Tuning an antibody interface against a thioredoxin domain protein

The target was a thioredoxin domain protein from Thermoproteaceae, and the sequence used may cover just one domain. The binder was an antibody Fv.

Target sequence: MKYPVGYVLNSVEELGEAVKSCRAAFVMFFGRTCPYCRAFDPIFRHVGAKYADLANFVKAEVERFAFTASALGVMGTPTTFAFVDGEPAEALPGFAIAPVFEQFVQRNLRSARCG

Starting design: VH: QVQLVQSGAEVKKPGSSVKVSCKASGYSIKKYATHWVRQAPGQGLEWIGYINLLTGKTEYNQKFKDKATITADESTNTAYMELSSLRSEDTAVYYCARYSLDESYWGQGTLVTVSS VL: DIQMTQSPSTLSASVGDRVTITCSASSSVEDVHWYQQKPGKAPKLLIYTTSNLQSGVPARFSGSGSGTEFTLTISSLQPDDFATYYCHQGDISSWTFGQGTKVEVK

The site centred on the target's helical stretch from V62 to L72 and the following loop, G73 to M75. It extended to strand residues, including target F81 and E87 to E90, and to helical residues around target L15. Numbering runs sequentially along each chain, without an antibody numbering scheme.

All structures and binding changes here came from a computational model, and none was measured. Each candidate was built on, and compared with, the best design so far, called the template.

The first candidate carried light-chain G90->E + S93->P. The glycine had grazed target A66, F67 and S70, and the serine had grazed target M75. The pair was predicted to make the binder far less potent, and the starting design remained the template. The model could not place the variant reliably, so no contacts explained the loss. An added charge or a stiffened loop could have been responsible.

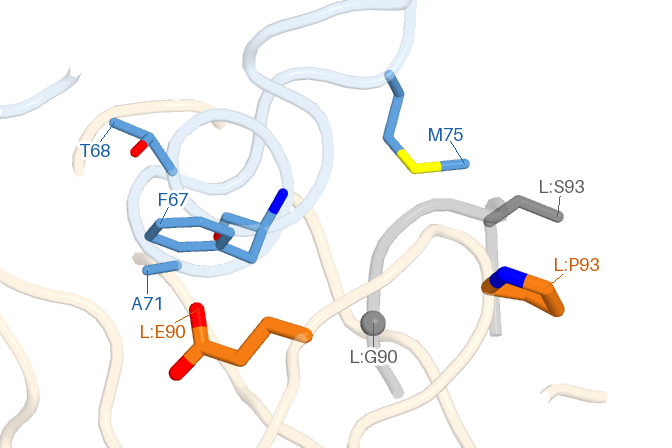
Light-chain G90->E + S93->P is shown near target F67, T68, A71 and M75, with old side chains gray, new ones orange and target residues blue. The close-ups each come from a single predicted structure, whose polar contacts are dashed; only those that persist from model to model count as bonds in the text.

Next came heavy-chain A33->V + L54->E + light-chain G90->P. The leucine had rested on target F81 and P88 to E90, while the alanine and glycine had only brushed the central helix. This variant was predicted to bind far less tightly and was dropped. No dependable complex emerged. Putting glutamate in a partly nonpolar patch beside target E90 was one plausible cost.

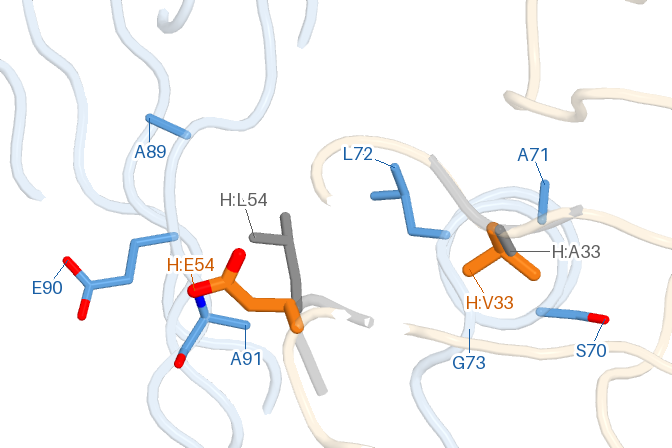
Heavy-chain L54->E + A33->V is laid onto the earlier pose beside target S70 to G73, A89, E90 and A91.

Heavy-chain H35->Y + L54->I changed the same leucine, along with a histidine that hydrogen-bonded to the backbone of target S70. The mutant was expected to bind less avidly, and the template stayed. Its placement was uncertain. Tyrosine may have been too large for the histidine's space, although the isoleucine could also have contributed.

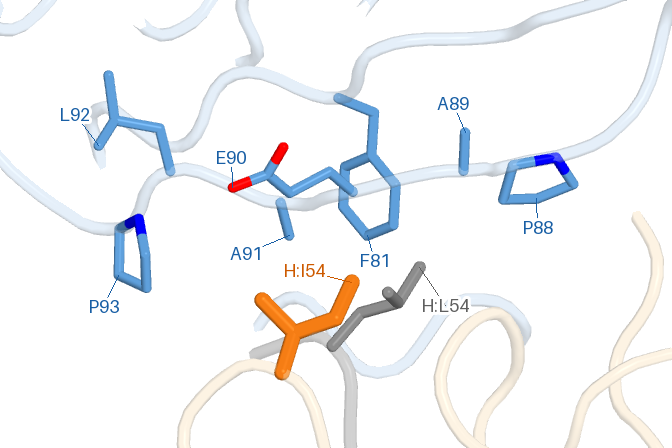
Heavy-chain L54->I is laid onto the earlier pose beside target F81 and P88 to P93.

Heavy-chain N52->M replaced an asparagine in CDR-H2 that hydrogen-bonded to the backbone of target L72 and lay against target G73. Predicted binding was far better, and this became the template. Methionine gave up the hydrogen bond but packed against target L72, G73 and F81, while heavy-chain A33 gained a backbone hydrogen bond to target A71. A flexible nonpolar side chain probably suited this hydrophobic patch better than a short amide did.

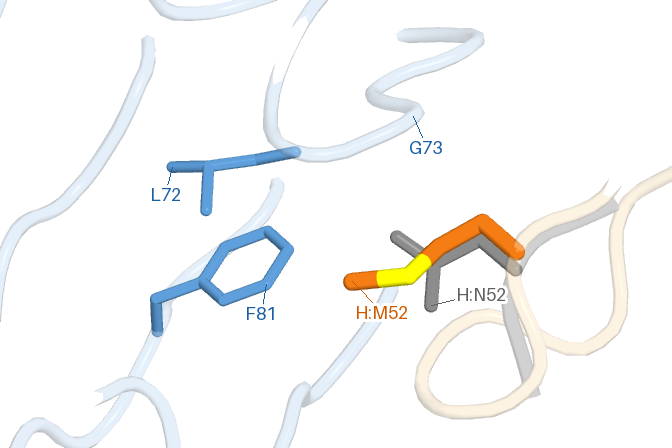
Heavy-chain N52->M is shown with target L72, G73 and F81.

The next candidate combined heavy-chain L54->F + light-chain T49->N + I92->L. The leucine had covered target P88 to E90, the threonine had grazed target V12, and the isoleucine had rested on target A69. In the model, binding fell sharply, so the set was discarded. Light-chain L92 reached target V62, A69 and S70, but the phenylalanine shifted toward target A91. The salt bridge from heavy-chain K31 to target E87 disappeared, as did the backbone bond to target A71. The larger ring may have displaced its neighbours.

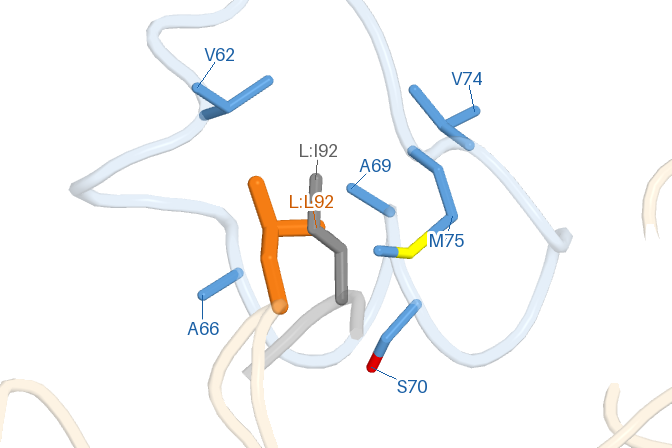
Light-chain I92->L is shown with target V62, A66, A69, S70, V74 and M75.

Heavy-chain E59->I + S100->V altered a glutamate lying against target M75 and a serine skimming target F67 and A71. The predicted result was a less potent binder, which was not kept. Isoleucine still met target M75, but valine found no lasting partner, and hydrogen bonds to the backbone of target S70 and A71 were lost. Extra hydrophobicity apparently did not repay those losses.

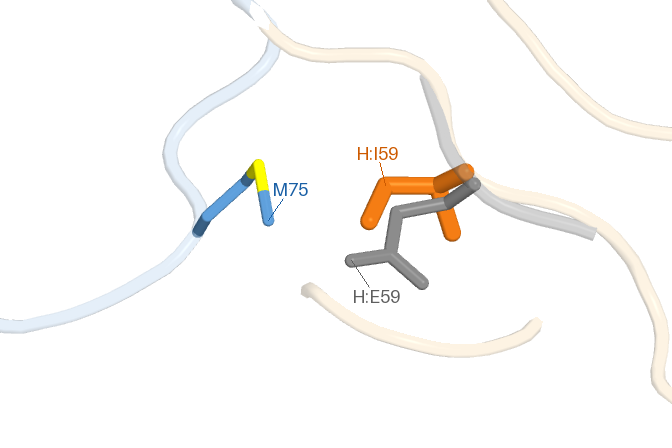
Heavy-chain E59->I is shown beside target M75.

Heavy-chain H35->N + Y50->H + Y99->P changed the histidine bonded to target S70, a tyrosine on target G73, and a CDR-H3 tyrosine on target F67 and A71. The variant was computed to bind less tightly and was set aside. Proline kept the tyrosine's partners and the new histidine met target M75, but asparagine made no stable contact. Light-chain contacts with target S70 also thinned, suggesting a looser hold around that serine.

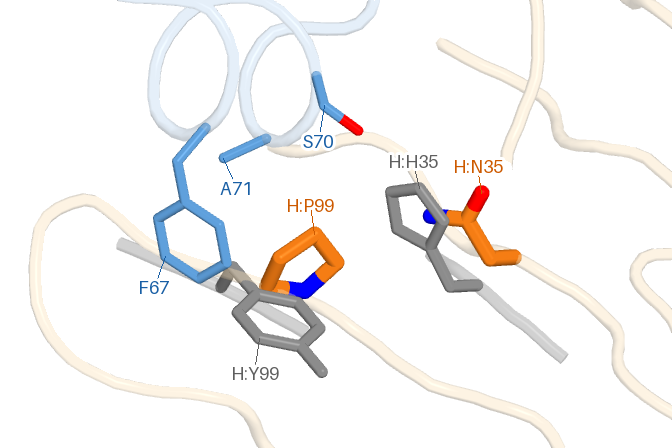
Heavy-chain Y99->P + H35->N is shown with target F67, S70 and A71.

Light-chain G90->Y + I92->Q replaced a glycine whose backbone now hydrogen-bonded to target S70 and the isoleucine on target A69. The mutant was expected to bind about as well as the template, which stayed. Tyrosine settled against target A66 and F67, while glutamine only brushed target S70. New aromatic packing may have offset the contacts given up.

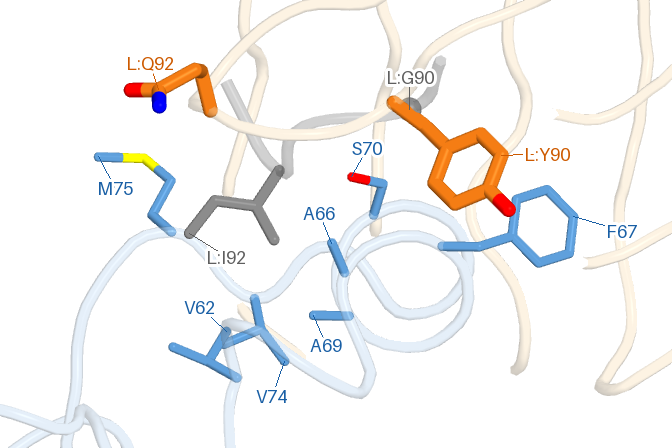
Light-chain G90->Y + I92->Q is shown near target A66, F67, A69 and S70.

Heavy-chain A33->L + H35->N changed two CDR-H1 residues that hydrogen-bonded to the backbone of target A71 and S70, respectively. Modelled binding was far worse, and the pair was rejected. There was no trustworthy structure to inspect. Because the alanine's own backbone approached the target so closely, there may have been little room for leucine.

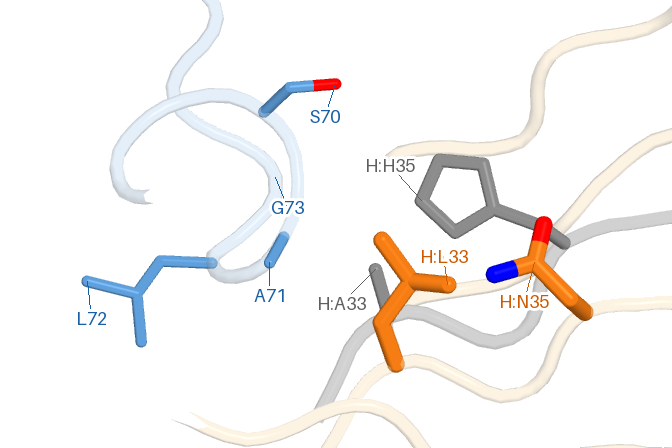
Heavy-chain A33->L + H35->N is shown with target S70 to G73.

Heavy-chain K57->M + Y99->F replaced a lysine against target M75 and the tyrosine against target F67 and A71. According to the model, binding decreased, so neither was retained. Methionine still touched target M75, but phenylalanine packed only against target F67, and heavy-chain H35 lost its bond to target S70. Either mutation could have shifted how the binder sat on the helix.

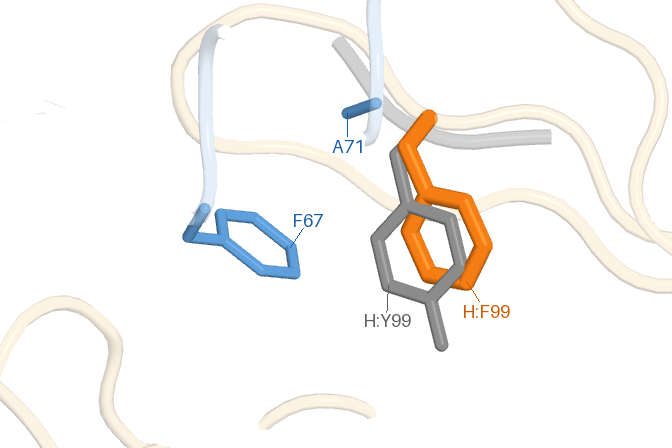
Heavy-chain Y99->F is shown with target F67 and A71.

Heavy-chain Y99->I + light-chain N52->Y changed that tyrosine again, with an asparagine that skimmed target V12 and E13. Predicted potency was about equal, and the template was unchanged. Isoleucine made only faint contact with target F67 and A71, but the new tyrosine leaned on target E13, and heavy-chain Y32 hydrogen-bonded to target E87. Gains at the edges may have balanced the loss of hydrogen bonds to the central helix.

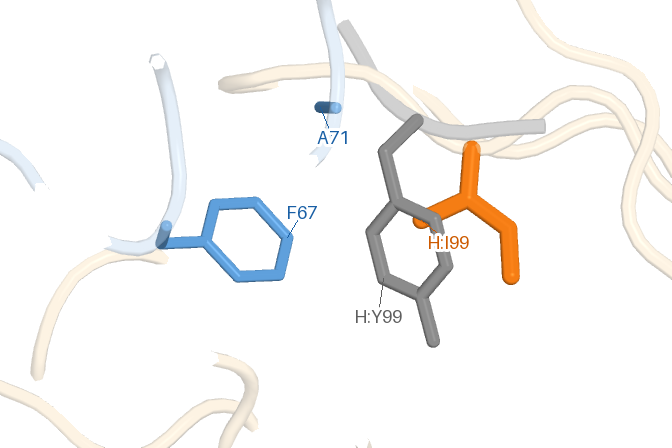
Heavy-chain Y99->I is shown with target F67 and A71.

Heavy-chain K31->F + H35->S + light-chain W95->T replaced the lysine paired with target E87 and two residues hydrogen-bonded to target S70. The variant was predicted to bind far less tightly and was abandoned. The model found no convincing arrangement. Removing several polar anchors together was a likely cause, though their shares could not be separated.

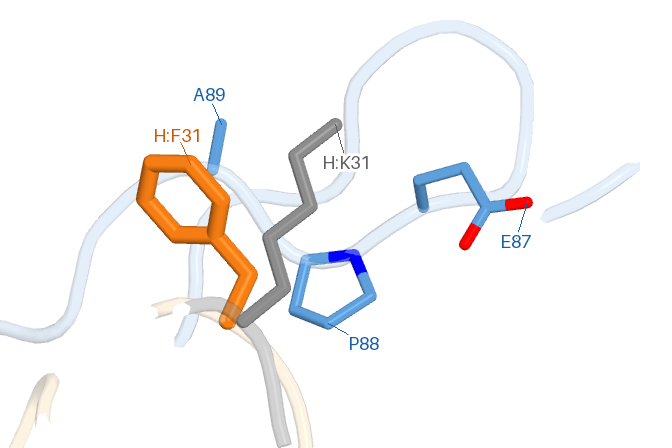
Heavy-chain K31->F is shown with target E87, P88 and A89.

Heavy-chain M52->N + light-chain I92->G reverted the methionine on target L72, G73 and F81 and removed the side chain on target A69. The mutant was expected to bind less avidly, so the template stood. Asparagine recovered its bond to the backbone of target L72, glycine made only glancing contacts, and heavy-chain A33 lost its bond to target A71. This fitted the earlier preference for methionine, though the glycine might also have mattered.

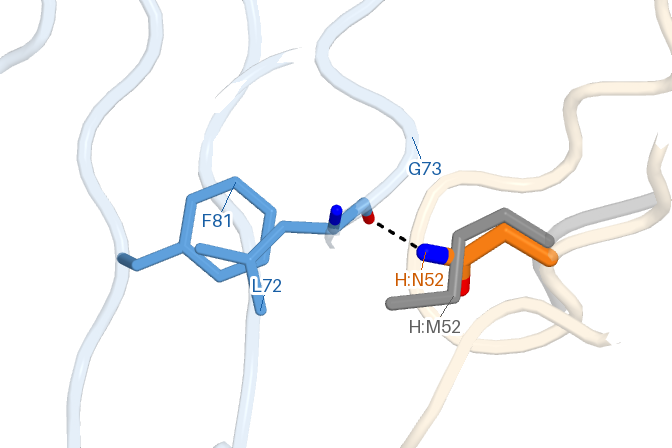
Heavy-chain M52->N is shown with target L72, G73 and F81.

Heavy-chain D102->K + light-chain T49->N changed an aspartate with no persistent target contact and the threonine near target V12. Computed binding was better, and both mutations entered the template. Both new residues lightly touched target V12, the asparagine also brushed target F67, and light-chain Y48 gained a hydrogen bond to target E13. Reversing the charge may have helped near that acidic residue, but neither mutation was tested alone.

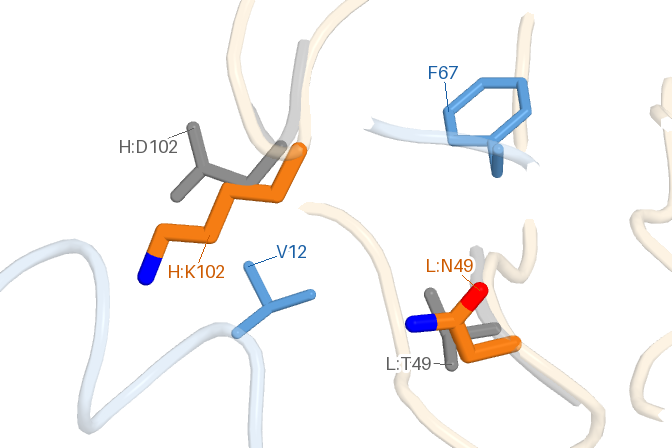
Light-chain T49->N + heavy-chain D102->K is shown with target V12 and F67.

Heavy-chain Y99->S, on its own, replaced the tyrosine over target F67 and A71. The model showed a large decrease in binding, and tyrosine was retained. Serine touched the same partners, so the contacts did not explain the drop. It probably filled less space, a cost that the larger, nonpolar isoleucine and its companion mutation may have limited earlier.

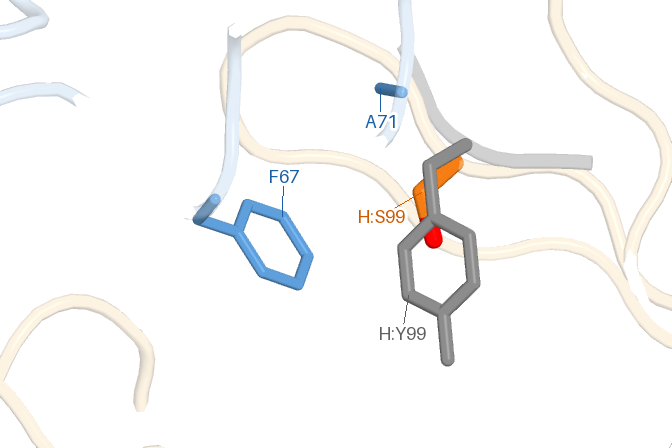
Heavy-chain Y99->S is shown with target F67 and A71.

Heavy-chain Y32->W + K57->N + E103->S changed a tyrosine on target P88, the lysine on target M75 and a glutamate without a steady partner. The set was predicted to make the binder more potent and became the template. Tryptophan spanned target A71, L72 and P88. Asparagine kept contact with target M75 and hydrogen-bonded to the backbone of target G73, while serine grazed target F67. Broader packing and the added bond were both plausible contributors.

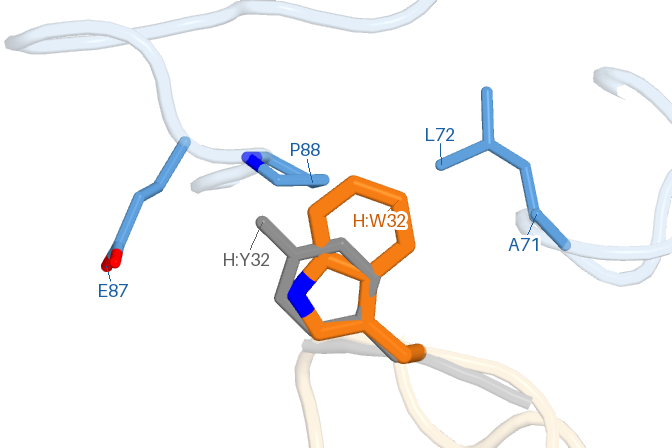
Heavy-chain Y32->W is shown with target A71, L72, E87 and P88.

Heavy-chain Y50->N + light-chain I92->A shortened a tyrosine hydrogen-bonded to the backbone of target G73 and an isoleucine now against target V62, A69 and M75. The variant was predicted to bind about as tightly and was not adopted. Both new residues made only slight contact, so the structure did not account for the tolerance. These positions may have contributed less than their contacts suggested.

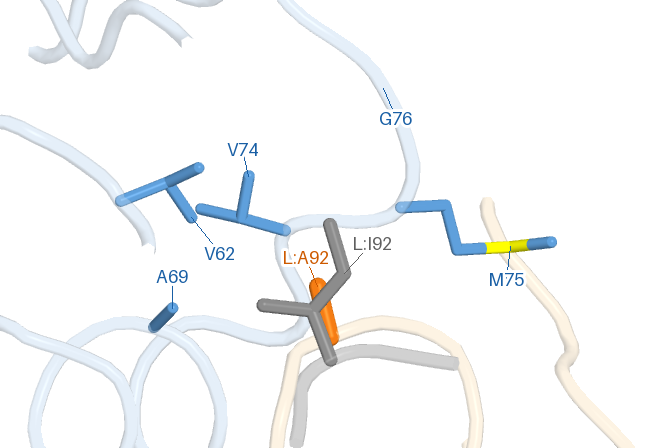
Light-chain I92->A is shown with target V62, A69 and V74 to G76.

Heavy-chain M52->V replaced the methionine lying across target L72, G73 and F81. The mutant was expected to bind less avidly, and methionine stayed. Valine held target L72 and G73 but no longer reached target F81, and heavy-chain T55 lost a hydrogen bond to target G73. The position seemed to need length as well as hydrophobicity.

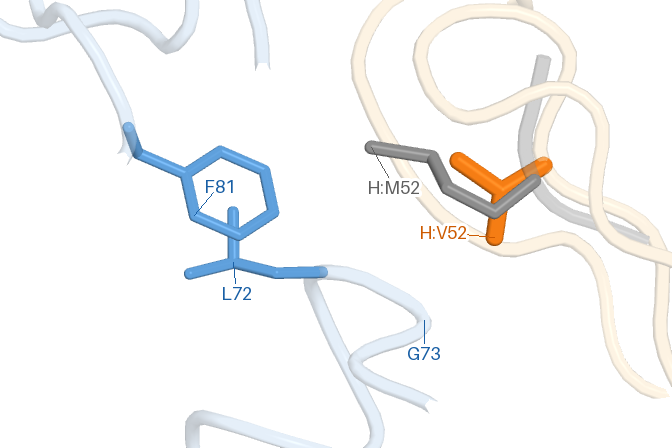
Heavy-chain M52->V is shown with target L72, G73 and F81.

The best design overall carried heavy-chain Y32->W + N52->M + K57->N + D102->K + E103->S + light-chain T49->N. It was predicted to bind far better than the starting design, with a confidently modelled interface.

Final design: VH: QVQLVQSGAEVKKPGSSVKVSCKASGYSIKKWATHWVRQAPGQGLEWIGYIMLLTGNTEYNQKFKDKATITADESTNTAYMELSSLRSEDTAVYYCARYSLKSSYWGQGTLVTVSS VL: DIQMTQSPSTLSASVGDRVTITCSASSSVEDVHWYQQKPGKAPKLLIYNTSNLQSGVPARFSGSGSGTEFTLTISSLQPDDFATYYCHQGDISSWTFGQGTKVEVK

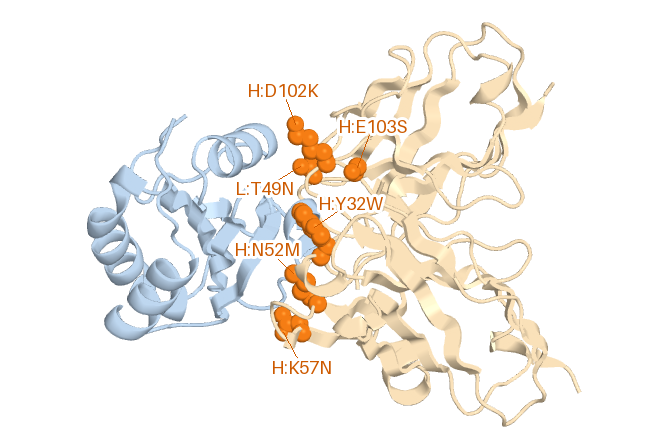
The whole final complex is shown with the target pale blue, the binder pale orange and side chains that differ from the start as orange spheres.

Taken together, the predictions favored nonpolar packing around the target's central helix, supported by hydrogen bonds to its backbone. The clearest evidence was for a long, flexible methionine at heavy-chain 52, reaching target L72 and F81, and for tyrosine at heavy-chain 99, covering target F67 and A71. Heavy-chain W32, N57 and S103 were favored as one group, and heavy-chain K102 with light-chain N49 as another. The best design also kept heavy-chain H35 and light-chain W95 bonded to target S70, a small heavy-chain A33 beside target A71, heavy-chain L54 on the strand, and heavy-chain K31 paired with target E87.

The predictions argued against shorter side chains at heavy-chain 52 and serine at heavy-chain 99. Every candidate that altered heavy-chain A33, H35 or L54 also lost ground, although always alongside other mutations. Heavy-chain 50 and light-chain 90 and 92 tolerated some substitutions, but no candidate that changed them improved predicted binding.